# A nanobody against a recombinase domain from *Nocardia farcinica*

The target is a resolvase/invertase-type recombinase catalytic domain-containing protein from *Nocardia farcinica*.

Target sequence: MTTAIGYIRQEHAGRDTDQLRALIEACAQRRGLDLAEIYIAELKEFMPLLVLLERMHTVHAQVVIAPTAEHIWSHRRAITEQAEMVIARPEQAWPHRHRWPLPDAVRTW

Starting nanobody sequence: EVKLVESGGGLVQPGGSLRLSCAASGSISSFLEMGWYRQTPGKQRDLVADIDIGDNTEYGDSVKGRFTISRDNTKNTVYLQMNSLKPEDTAVYYCYGINFDFNKYWGQGTQVTVSS

Predicted starting complex, target first:
């Protein structure tokens, strides 16, 4: 079973971290993933991306799941170098070593 | 409905500067990414600059060091400061955005002409 880690940035969590955890848990279940932990980067966290990458290595996570895009989008390039990236709502996934095209690949005129 | 409205285009001399603005009808914090593409007739659109929700920036190779993208959330506006302009920078410049649902938005375009 493929191992996943959840990722929540508290600065984007608002007042309801429990709902965000539930989104990640449900997404992992739908995708048949073994959710090893959910890392919540607290407001004081100096380098949340580095902590996430270290935890991914420790648990051998092959997938990172965020509840919504604002939690993870700024880190997308670094994360996909190491793992598949999944956003639970709306559900979307980018594979390990996804080639991040500049926005030109999003729309051609 | 979200709209992107460009302004600041025009005619400028080589070596000159120009500042493009892109105002969003909603908050620009509603976007995962915003940026600028440009197009000359008969060619594909080229990336000029991109800024994401975390203020990470990317630039097209031909504009690195000359152009700067920035964001002002208090004015709901993304800016492109273009310095050391060259005739090769002549193009229609399009503002662009991707929202949290991954829907894509384009502005109408603004003409920049760099000529003696």
């Amino acid at each position: 079973m493929t191992t996943a880690i959840g990722y929540i940035r508290q600065e984007h969590a608002g007042r309801d971290t429990d709902q965000l955890r539930a989104l990640i848990e449900a997404c992992a279940q739908r995708r048949g993933l073994d959710l090893a932990e959910i890392y919540i980067a607290e407001l004081k966290e100096f380098m949340p991306l580095l902590v996430l990458l270290e935890r991914m290595h420790t648990v051998h996570a092959q997938v990172v799941i965020a509840p919504t895009a604002e939690h993870i989008w700024s880190h997308r390039r670094a994360i996909t170098e190491q793992a598949e990236m999944v956003i639970a709502r709306p559900e979307q996934a980018w594979p390990h070593r996804h080639r991040w095209p500049l926005p030109d690949a999003v729309r051609t005129w | 409905e979200v709209k992107l409205v460009e302004s600041g285009g025009g005619l400028v001399q080589p070596g000159g500067s120009l500042r493009l603005s892109c105002a969003a009808s909603g908050s620009i914090s509603s976007f995962l990414e915003m940026g600028w593409y440009r197009q000359t007739p008969g060619k594909q659109r080229d990336l000029v600059a991109d800024i994401d929700i975390g203020d990470n920036t990317e630039y097209g190779d031909s504009v690195k060091g000359r152009f700067t993208i920035s964001r002002d959330n208090t004015k709901n506006t993304v800016y492109l400061q273009m310095n050391s302009l060259k005739p090769e920078d002549t193009a229609v410049y399009y503002c662009y955005g991707i929202n949290f649902d991954f829907n894509k938005y384009w502005g109408q375009g603004t003409q920049v002409t760099v000529s003696s």

Every structure and binding outcome here is a computed estimate drawn from predicted interfaces; none has been measured.

## 1. Positions 50, 102 and 104

Once p.Asp50Trp, p.Phe102Trp and p.Lys104Arg are introduced, the interaction between this binder and the target is predicted to weaken greatly. In the starting design, CDR3 residue Phe102 lies against target residues Trp73, Ile87, Pro90 and Trp94. Asp50 in CDR2 only grazes target Pro103, and Lys104 in CDR3 has no lasting contact. The mutant has no reliable predicted placement, so its new contacts cannot be read. Tryptophan is bulkier than phenylalanine and may crowd position 102, but the three swaps are not separated. None is kept.

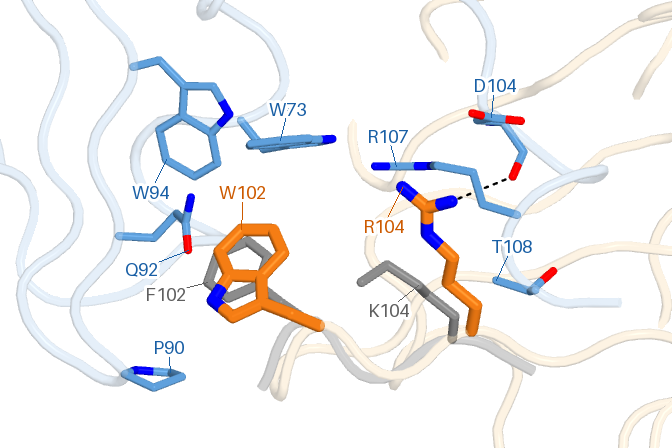
Close-up of p.Phe102Trp and p.Lys104Arg, with the old side chains gray, the new ones orange and target residues, including Trp73, Pro90, Gln92 and Trp94, blue. In every panel, a dashed line is a polar contact in that particular model; the text counts only contacts that most of the models share.

## 2. Positions 32 and 96

Seemingly, the p.Leu32Phe, p.Tyr96Arg variant's predicted affinity for the target, compared with that of the working design, is far lower. Leu32 in CDR1 sits against target Ala69 and Trp73, while Tyr96 in CDR3 covers target Pro103. Neither replacement can be followed, because the model finds no trustworthy pose. Arginine gives up tyrosine's aromatic ring for a charge, which probably suits a proline neighbor less well. The working design stays as it was.

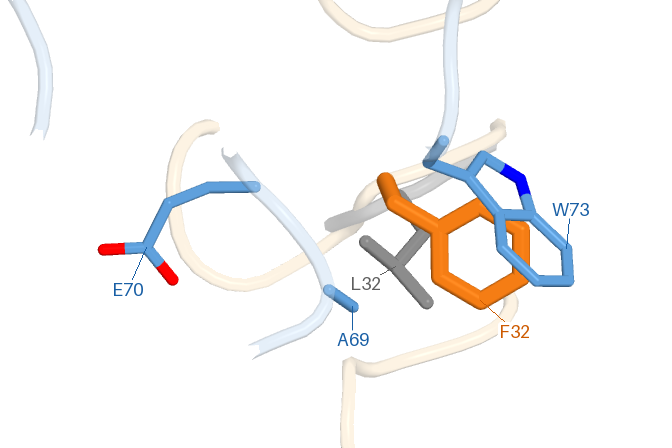
Close-up of p.Leu32Phe, laid onto the earlier design's pose, with target Ala69, Glu70 and Trp73.

## 3. Positions 33 and 102

Carrying p.Glu33Ala and p.Phe102Leu, the binder is, in relation to the working design, severely impaired in predicted binding. Glu33 in CDR1 makes a hydrogen bond to target Trp73 and a salt bridge with target Arg76. Alanine has no charge or polar group with which to replace either. Leucine at 102 stays hydrophobic but loses the aromatic ring that faces Trp73, Ile87, Pro90 and Trp94. Either loss could contribute, and with the pose uncertain, the model cannot apportion the blame. Both swaps are dropped.

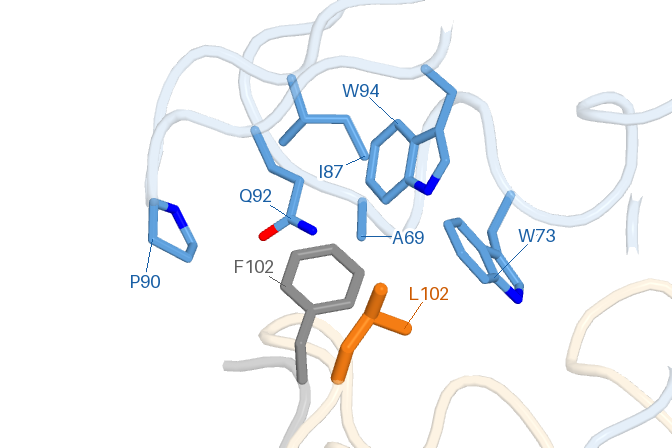
Close-up of p.Phe102Leu, laid onto the earlier design's pose, with target Ala69, Trp73, Ile87, Pro90, Gln92 and Trp94.

## 4. Positions 54 and 58

p.Gly54Phe and p.Glu58Gln leave the hold of the binder on the target, versus the working design, much looser by prediction. Both positions are in CDR2. Gly54 merely brushes target Ser74, whereas Glu58 forms a salt bridge with target Arg77 and rests on target Leu102. Glutamine is close to glutamate in size but uncharged, so it cannot keep that salt bridge, a likely part of the cost. The mutant's own contacts remain unresolved, and neither swap is retained.

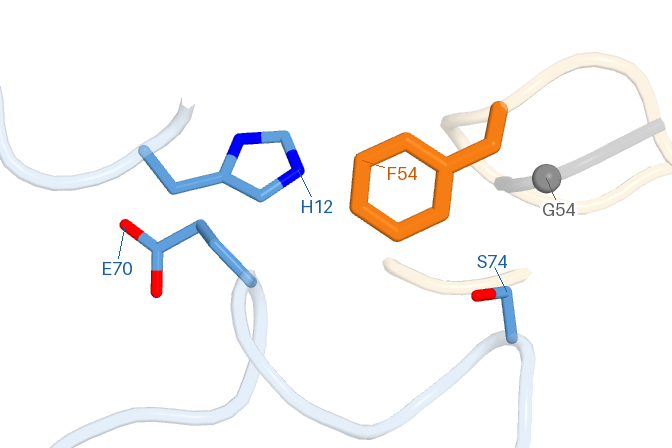
Close-up of p.Gly54Phe, with target His12, Glu70 and Ser74.

## 5. Positions 32 and 52

The pair p.Leu32Phe and p.Asp52Asn is likely, relative to the working design, strongly detrimental to binding the target. Leu32 again starts against target Ala69 and Trp73, and Asp52 in CDR2 starts in a salt bridge with target Arg76. Asparagine matches aspartate in size but carries no charge, so that salt bridge cannot survive. Whether this or the larger side chain at 32 matters more is unclear, since no dependable pose emerges. The working design is still the starting one.

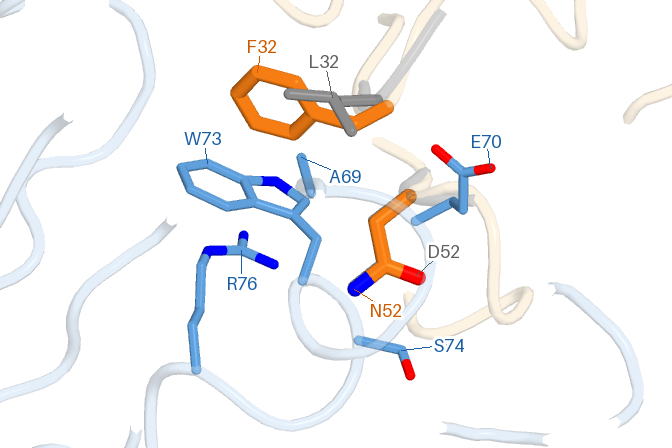
Close-up of p.Leu32Phe and p.Asp52Asn, laid onto the earlier design's pose, with target Ala69, Glu70, Trp73, Ser74 and Arg76.

## 6. Positions 33, 101 and 104

It is the p.Glu33Asp, p.Asp101Asn, p.Lys104Glu variant whose binding to the target is assessed here, and that binding is predicted to be stronger than that of the working design. Asp33 keeps the hydrogen bond to target Trp73 and the salt bridge with Arg76, and now also lies against Trp73. Asn101 in CDR3 only skims target Pro90, as Asp101 did, and Glu104 makes slight contact with target Leu102 and Pro103.

The whole pose shifts. Unchanged Asp50 now forms salt bridges with target Arg76 and Arg77, and Tyr37 in the framework reaches Pro101. An acid facing two arginines plausibly helps, though which swap brings it there is unknown. All three swaps carry forward.

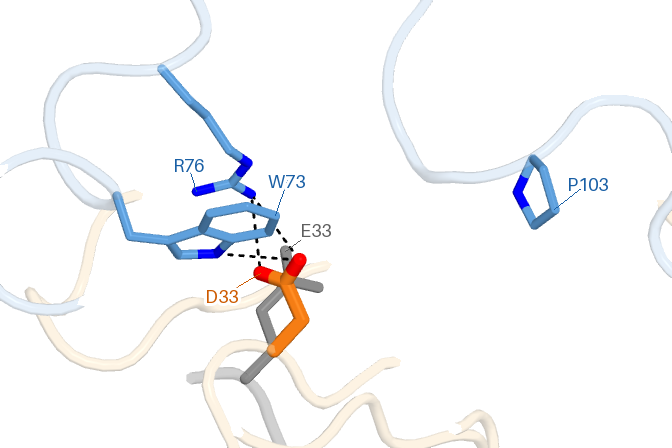
Close-up of p.Glu33Asp, with target Trp73, Arg76 and Pro103.

## 7. Positions 52 and 101

Once p.Asp52Trp and p.Asn101Val are introduced, the interaction between this binder and the target is predicted to strengthen. Asp52 gives up its salt bridge with target Arg76, but Trp52 spreads over target Trp73 and Ser74 and hydrogen-bonds to Ser74. Val101 settles against target Pro90, which Asn101 only skimmed. Elsewhere, Ile53 gains contact with target Glu70, and Trp106 with Pro101. The added hydrophobic contact may outweigh the lost charge pair. Both swaps join the working design.

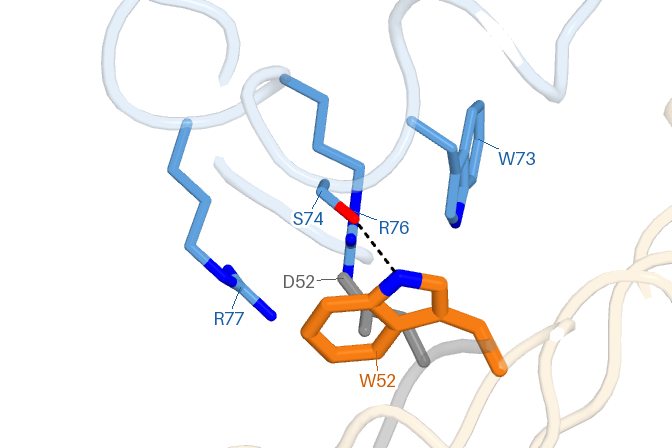
Close-up of p.Asp52Trp, with target Trp73, Ser74, Arg76 and Arg77.

## 8. Positions 53 and 100

Seemingly, the p.Ile53Phe, p.Phe100Trp variant's predicted affinity for the target, compared with that of the working design, is higher. In CDR2, Ile53 touches target Glu70; Phe53 keeps that contact and adds His12. In CDR3, Phe100 has only a passing contact with target Pro90, while Trp100 lies against Ala69 and Glu70. The larger aromatic side chains probably help by covering more of this helical surface. The two arrive together, so their shares are unknown, and both are carried forward.

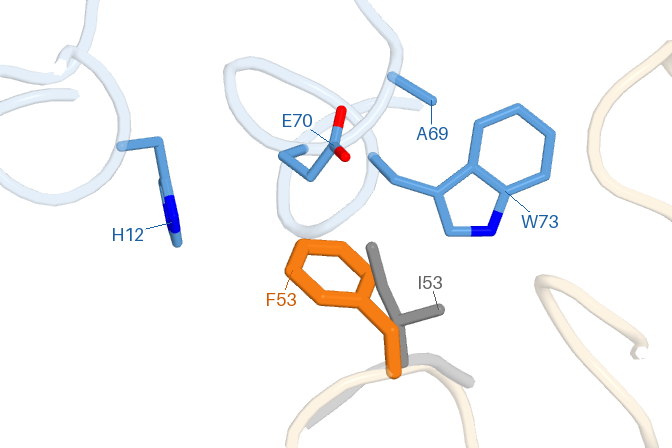
Close-up of p.Ile53Phe, with target His12, Ala69, Glu70 and Trp73.

## 9. Positions 102 and 104

Carrying p.Phe102Ile and p.Glu104His, the binder is, in relation to the working design, severely impaired in predicted binding. Phe102 now touches six target residues: Ala69, Trp73, Ile87, Pro90, Gln92 and Trp94. Glu104 makes only light contact with Pro101 and Arg107. Isoleucine is hydrophobic but has no ring to offer this partly aromatic pocket, a probable weakness. The prediction gives no firm pose for the mutant, and Phe102 and Glu104 remain.

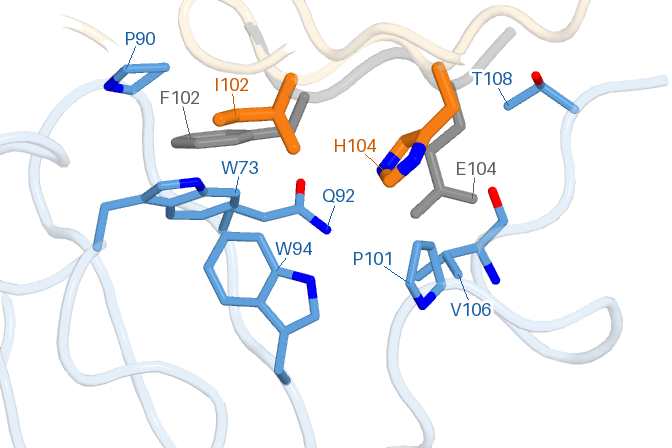
Close-up of p.Phe102Ile and p.Glu104His, with target residues including Trp73, Pro90, Gln92, Trp94 and Pro101.

## 10. Positions 52 and 56

p.Trp52Asp and p.Asn56Thr leave the hold of the binder on the target, versus the working design, tighter by prediction. Trp52 loses its hydrogen bond to target Ser74 and its broad contact with Trp73 and Ser74; Asp52 only skims those two. Thr56, also in CDR2, rests on Ser74, which Asn56 merely brushed. Glu58 gains contact with target Arg77, while Trp106 loses Leu102. This mixed exchange does not clearly explain the gain. Both swaps are kept, returning position 52 to its original aspartate.

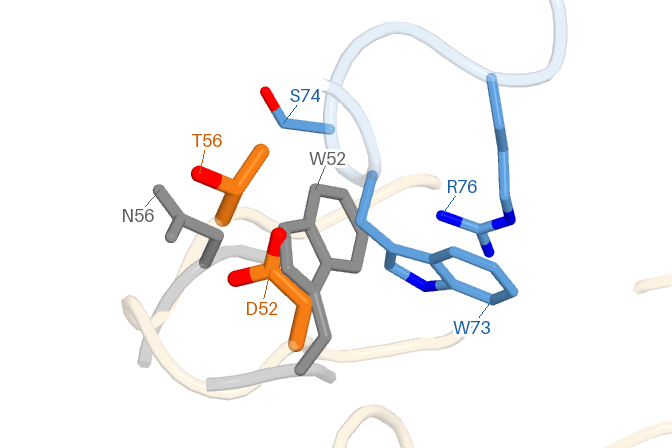
Close-up of p.Trp52Asp and p.Asn56Thr, with target Trp73, Ser74 and Arg76.

## 11. Positions 50, 52 and 102

The trio p.Asp50Glu, p.Asp52Thr and p.Phe102Ser is likely, relative to the working design, strongly detrimental to binding the target. Asp50 holds salt bridges with target Arg76 and Arg77, Asp52 has slight contact with Trp73 and Ser74, and Phe102 fills its six-residue pocket. Serine is small and polar, so it probably leaves much of that pocket empty. The model offers no secure placement to test this, and all three swaps are discarded.

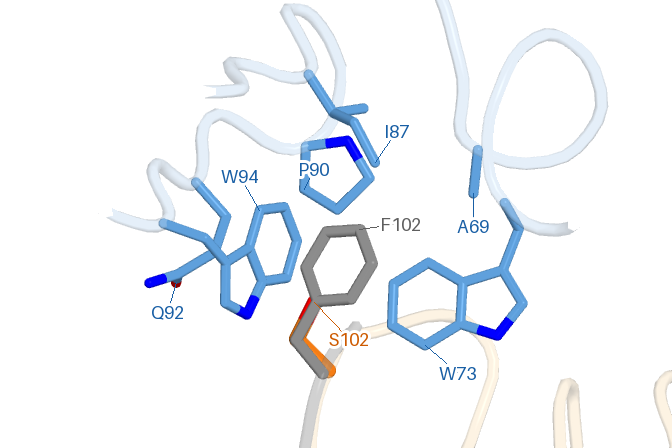
Close-up of p.Phe102Ser, laid onto the earlier design's pose, with target Ala69, Trp73, Ile87, Pro90, Gln92 and Trp94.

## 12. Positions 102 and 104

It is the p.Phe102Ile, p.Glu104Arg variant whose binding to the target is assessed here, and that binding is predicted to be far weaker than that of the working design. Isoleucine again removes the ring at 102. Arginine reverses the charge at 104, where glutamate only grazes target Pro101. Given how little Glu104 touches, the lost ring is the likelier problem, but the uncertain pose cannot settle it. Neither swap is adopted.

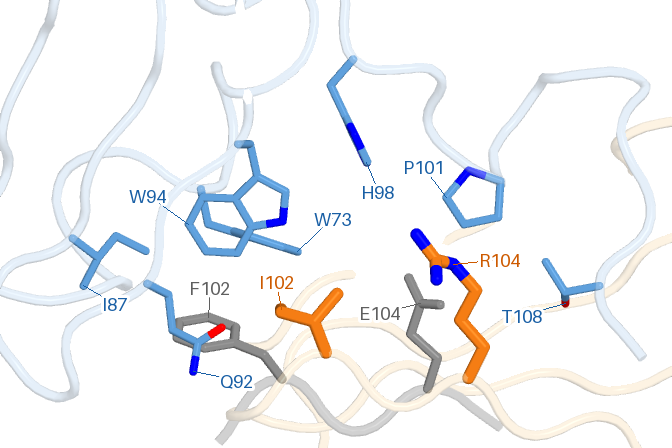
Close-up of p.Phe102Ile and p.Glu104Arg, with target residues including Trp73, Ile87, Gln92, Trp94 and Pro101.

## 13. Positions 58 and 102

Once p.Glu58Asp and p.Phe102Asp are introduced, the interaction between this binder and the target is predicted to weaken greatly. Glu58 pairs with target Arg77 and lies along it; aspartate keeps the charge on a shorter side chain. At 102, aspartate puts a negative charge where phenylalanine meets Trp73, Ile87 and Trp94, probably a poor match for a largely hydrophobic pocket. No new contacts can be assigned with confidence, and the working design is unchanged.

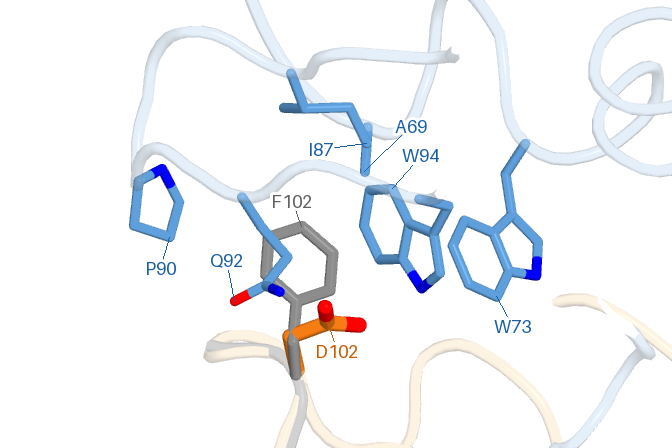
Close-up of p.Phe102Asp, laid onto the earlier design's pose, with target Ala69, Trp73, Ile87, Pro90, Gln92 and Trp94.

## 14. Positions 50 and 53

Seemingly, the p.Asp50Glu, p.Phe53Met variant's predicted affinity for the target, compared with that of the working design, is far lower. This time the contacts can be read. Glu50 keeps both salt bridges, with target Arg76 and Arg77. Met53, however, loses Phe53's contact with target His12 and Glu70, and Glu58 no longer lies against Arg77. Losing the aromatic ring at 53 is the more visible cause, though the swaps are not isolated. Asp50 and Phe53 stay.

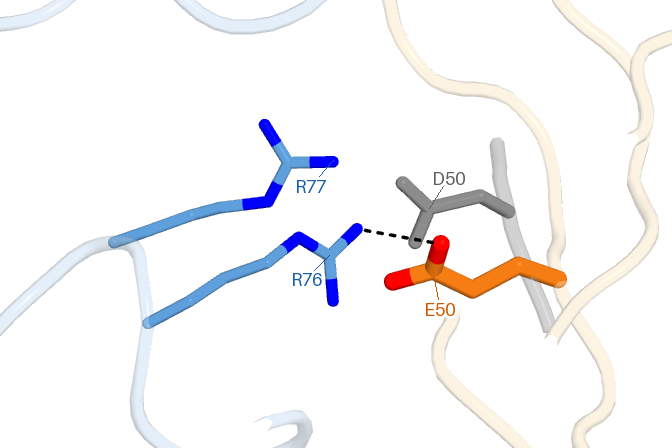
Close-up of p.Asp50Glu, with target Arg76 and Arg77.

## 15. Positions 53 and 100

Carrying p.Phe53Asn and p.Trp100Leu, the binder is, in relation to the working design, severely impaired in predicted binding. Asn53 has no lasting contact where Phe53 met target His12 and Glu70. Leu100 leaves Ala69 and Glu70 and only grazes Pro90. Thr56 also loses Ser74, and Trp106 loses Pro101. Both replacements are smaller and lack a ring, which likely uncovers this part of the target. Neither is kept.

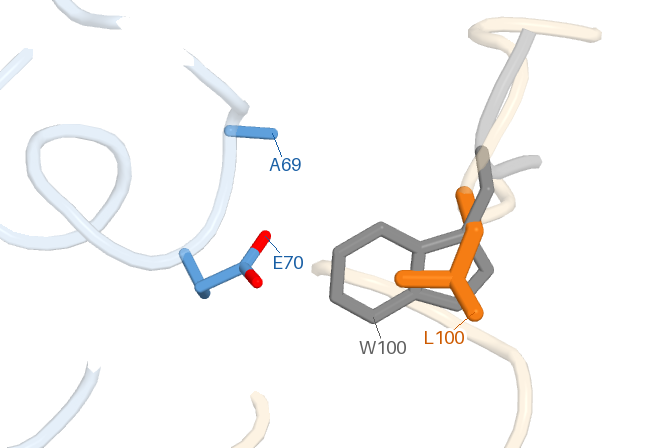
Close-up of p.Trp100Leu, with target Ala69 and Glu70.

## 16. Positions 32, 50 and 96

p.Leu32Phe, p.Asp50Leu and p.Tyr96Phe leave the hold of the binder on the target, versus the working design, much looser by prediction. Leu32 sits against target Ala69 and Trp73, and Tyr96 now rests on Pro101. Leucine at 50 cannot form the salt bridges that Asp50 makes with Arg76 and Arg77, a plausible major loss. Phenylalanine at 96 keeps the ring and drops only the hydroxyl. The pose is too uncertain to divide the effect, and no swap is retained.

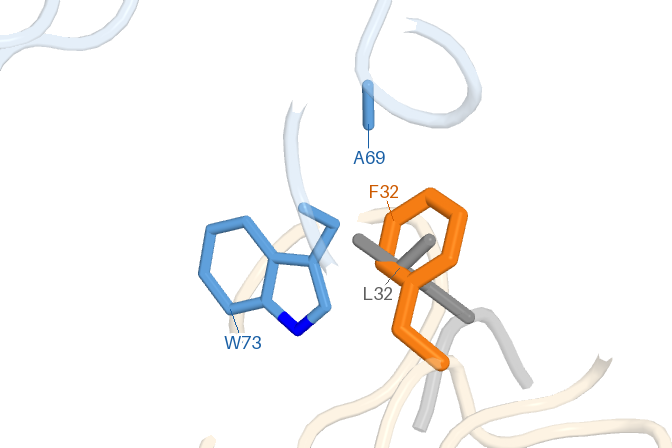
Close-up of p.Leu32Phe, with target Ala69 and Trp73.

## 17. Positions 33 and 96

The pair p.Asp33Glu and p.Tyr96Ser is likely, relative to the working design, strongly detrimental to binding the target. Glu33 preserves everything Asp33 does: the hydrogen bond and close contact with target Trp73, and the salt bridge with Arg76. Ser96 loses Tyr96's contact with Pro101. Framework residues suffer too, as Tyr37 loses its hydrogen bond to Arg77 and Trp106 its contact with Pro101. The small serine is therefore the likelier culprit, without proof. Both swaps are dropped.

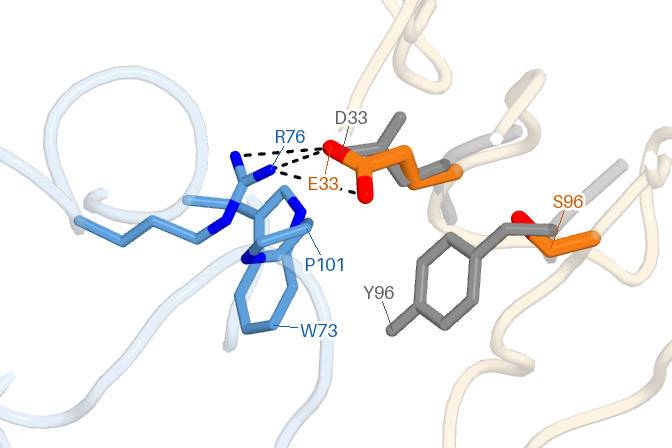
Close-up of p.Asp33Glu and p.Tyr96Ser, with target Trp73, Arg76 and Pro101.

## The final design

The best design is the one formed at mutant 10, predicted to bind far more strongly than the start. It differs by p.Glu33Asp, p.Ile53Phe, p.Asn56Thr, p.Phe100Trp, p.Asp101Val and p.Lys104Glu.

Final nanobody sequence: EVKLVESGGGLVQPGGSLRLSCAASGSISSFLDMGWYRQTPGKQRDLVADIDFGDTTEYGDSVKGRFTISRDNTKNTVYLQMNSLKPEDTAVYYCYGINWVFNEYWGQGTQVTVSS

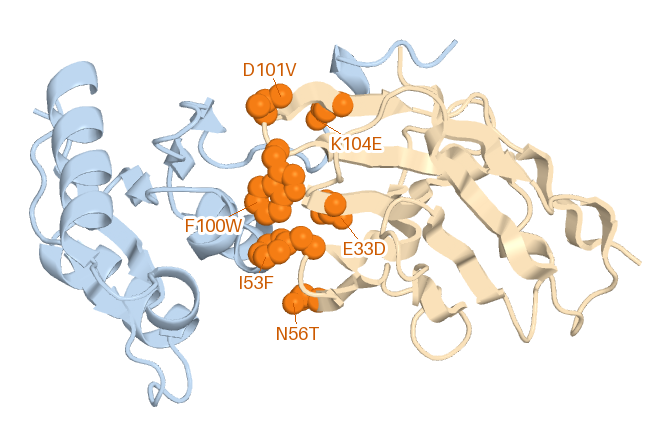
The whole final complex, with the target pale blue, the binder pale orange and the side chains that differ from the start shown as orange spheres.

## What this target wants from a binder

The predictions favor an aromatic anchor at binder position 102, specifically phenylalanine, set among target Ala69, Trp73, Ile87, Pro90, Gln92 and Trp94. Tryptophan, leucine, isoleucine, serine and aspartate all appear in much weaker predicted mutants, though always alongside other swaps.

Around that anchor, they favor acids facing the target's arginines: Asp33 and Asp50 toward Arg76, with Asp50 and Glu58 toward Arg77. Neutral replacements at these positions are best avoided. Even glutamate at 50 or aspartate at 58 appears only in poor company, so retaining the charge is no guarantee. Position 52 is less clear-cut, since both tryptophan and a return to aspartate accompany predicted gains.

Large aromatics at 53 and 100 suit the surface around His12, Ala69 and Glu70, and smaller or ringless side chains there coincide with large predicted losses. Tyr96 is best left alone beside Pro101, as is Leu32 against Ala69 and Trp73. Small contacts from Thr56 to Ser74 and Val101 to Pro90 accompany gains, but their separate worth is untested. At 104, glutamate is the predicted choice over lysine, arginine or histidine, with only light contacts to explain why.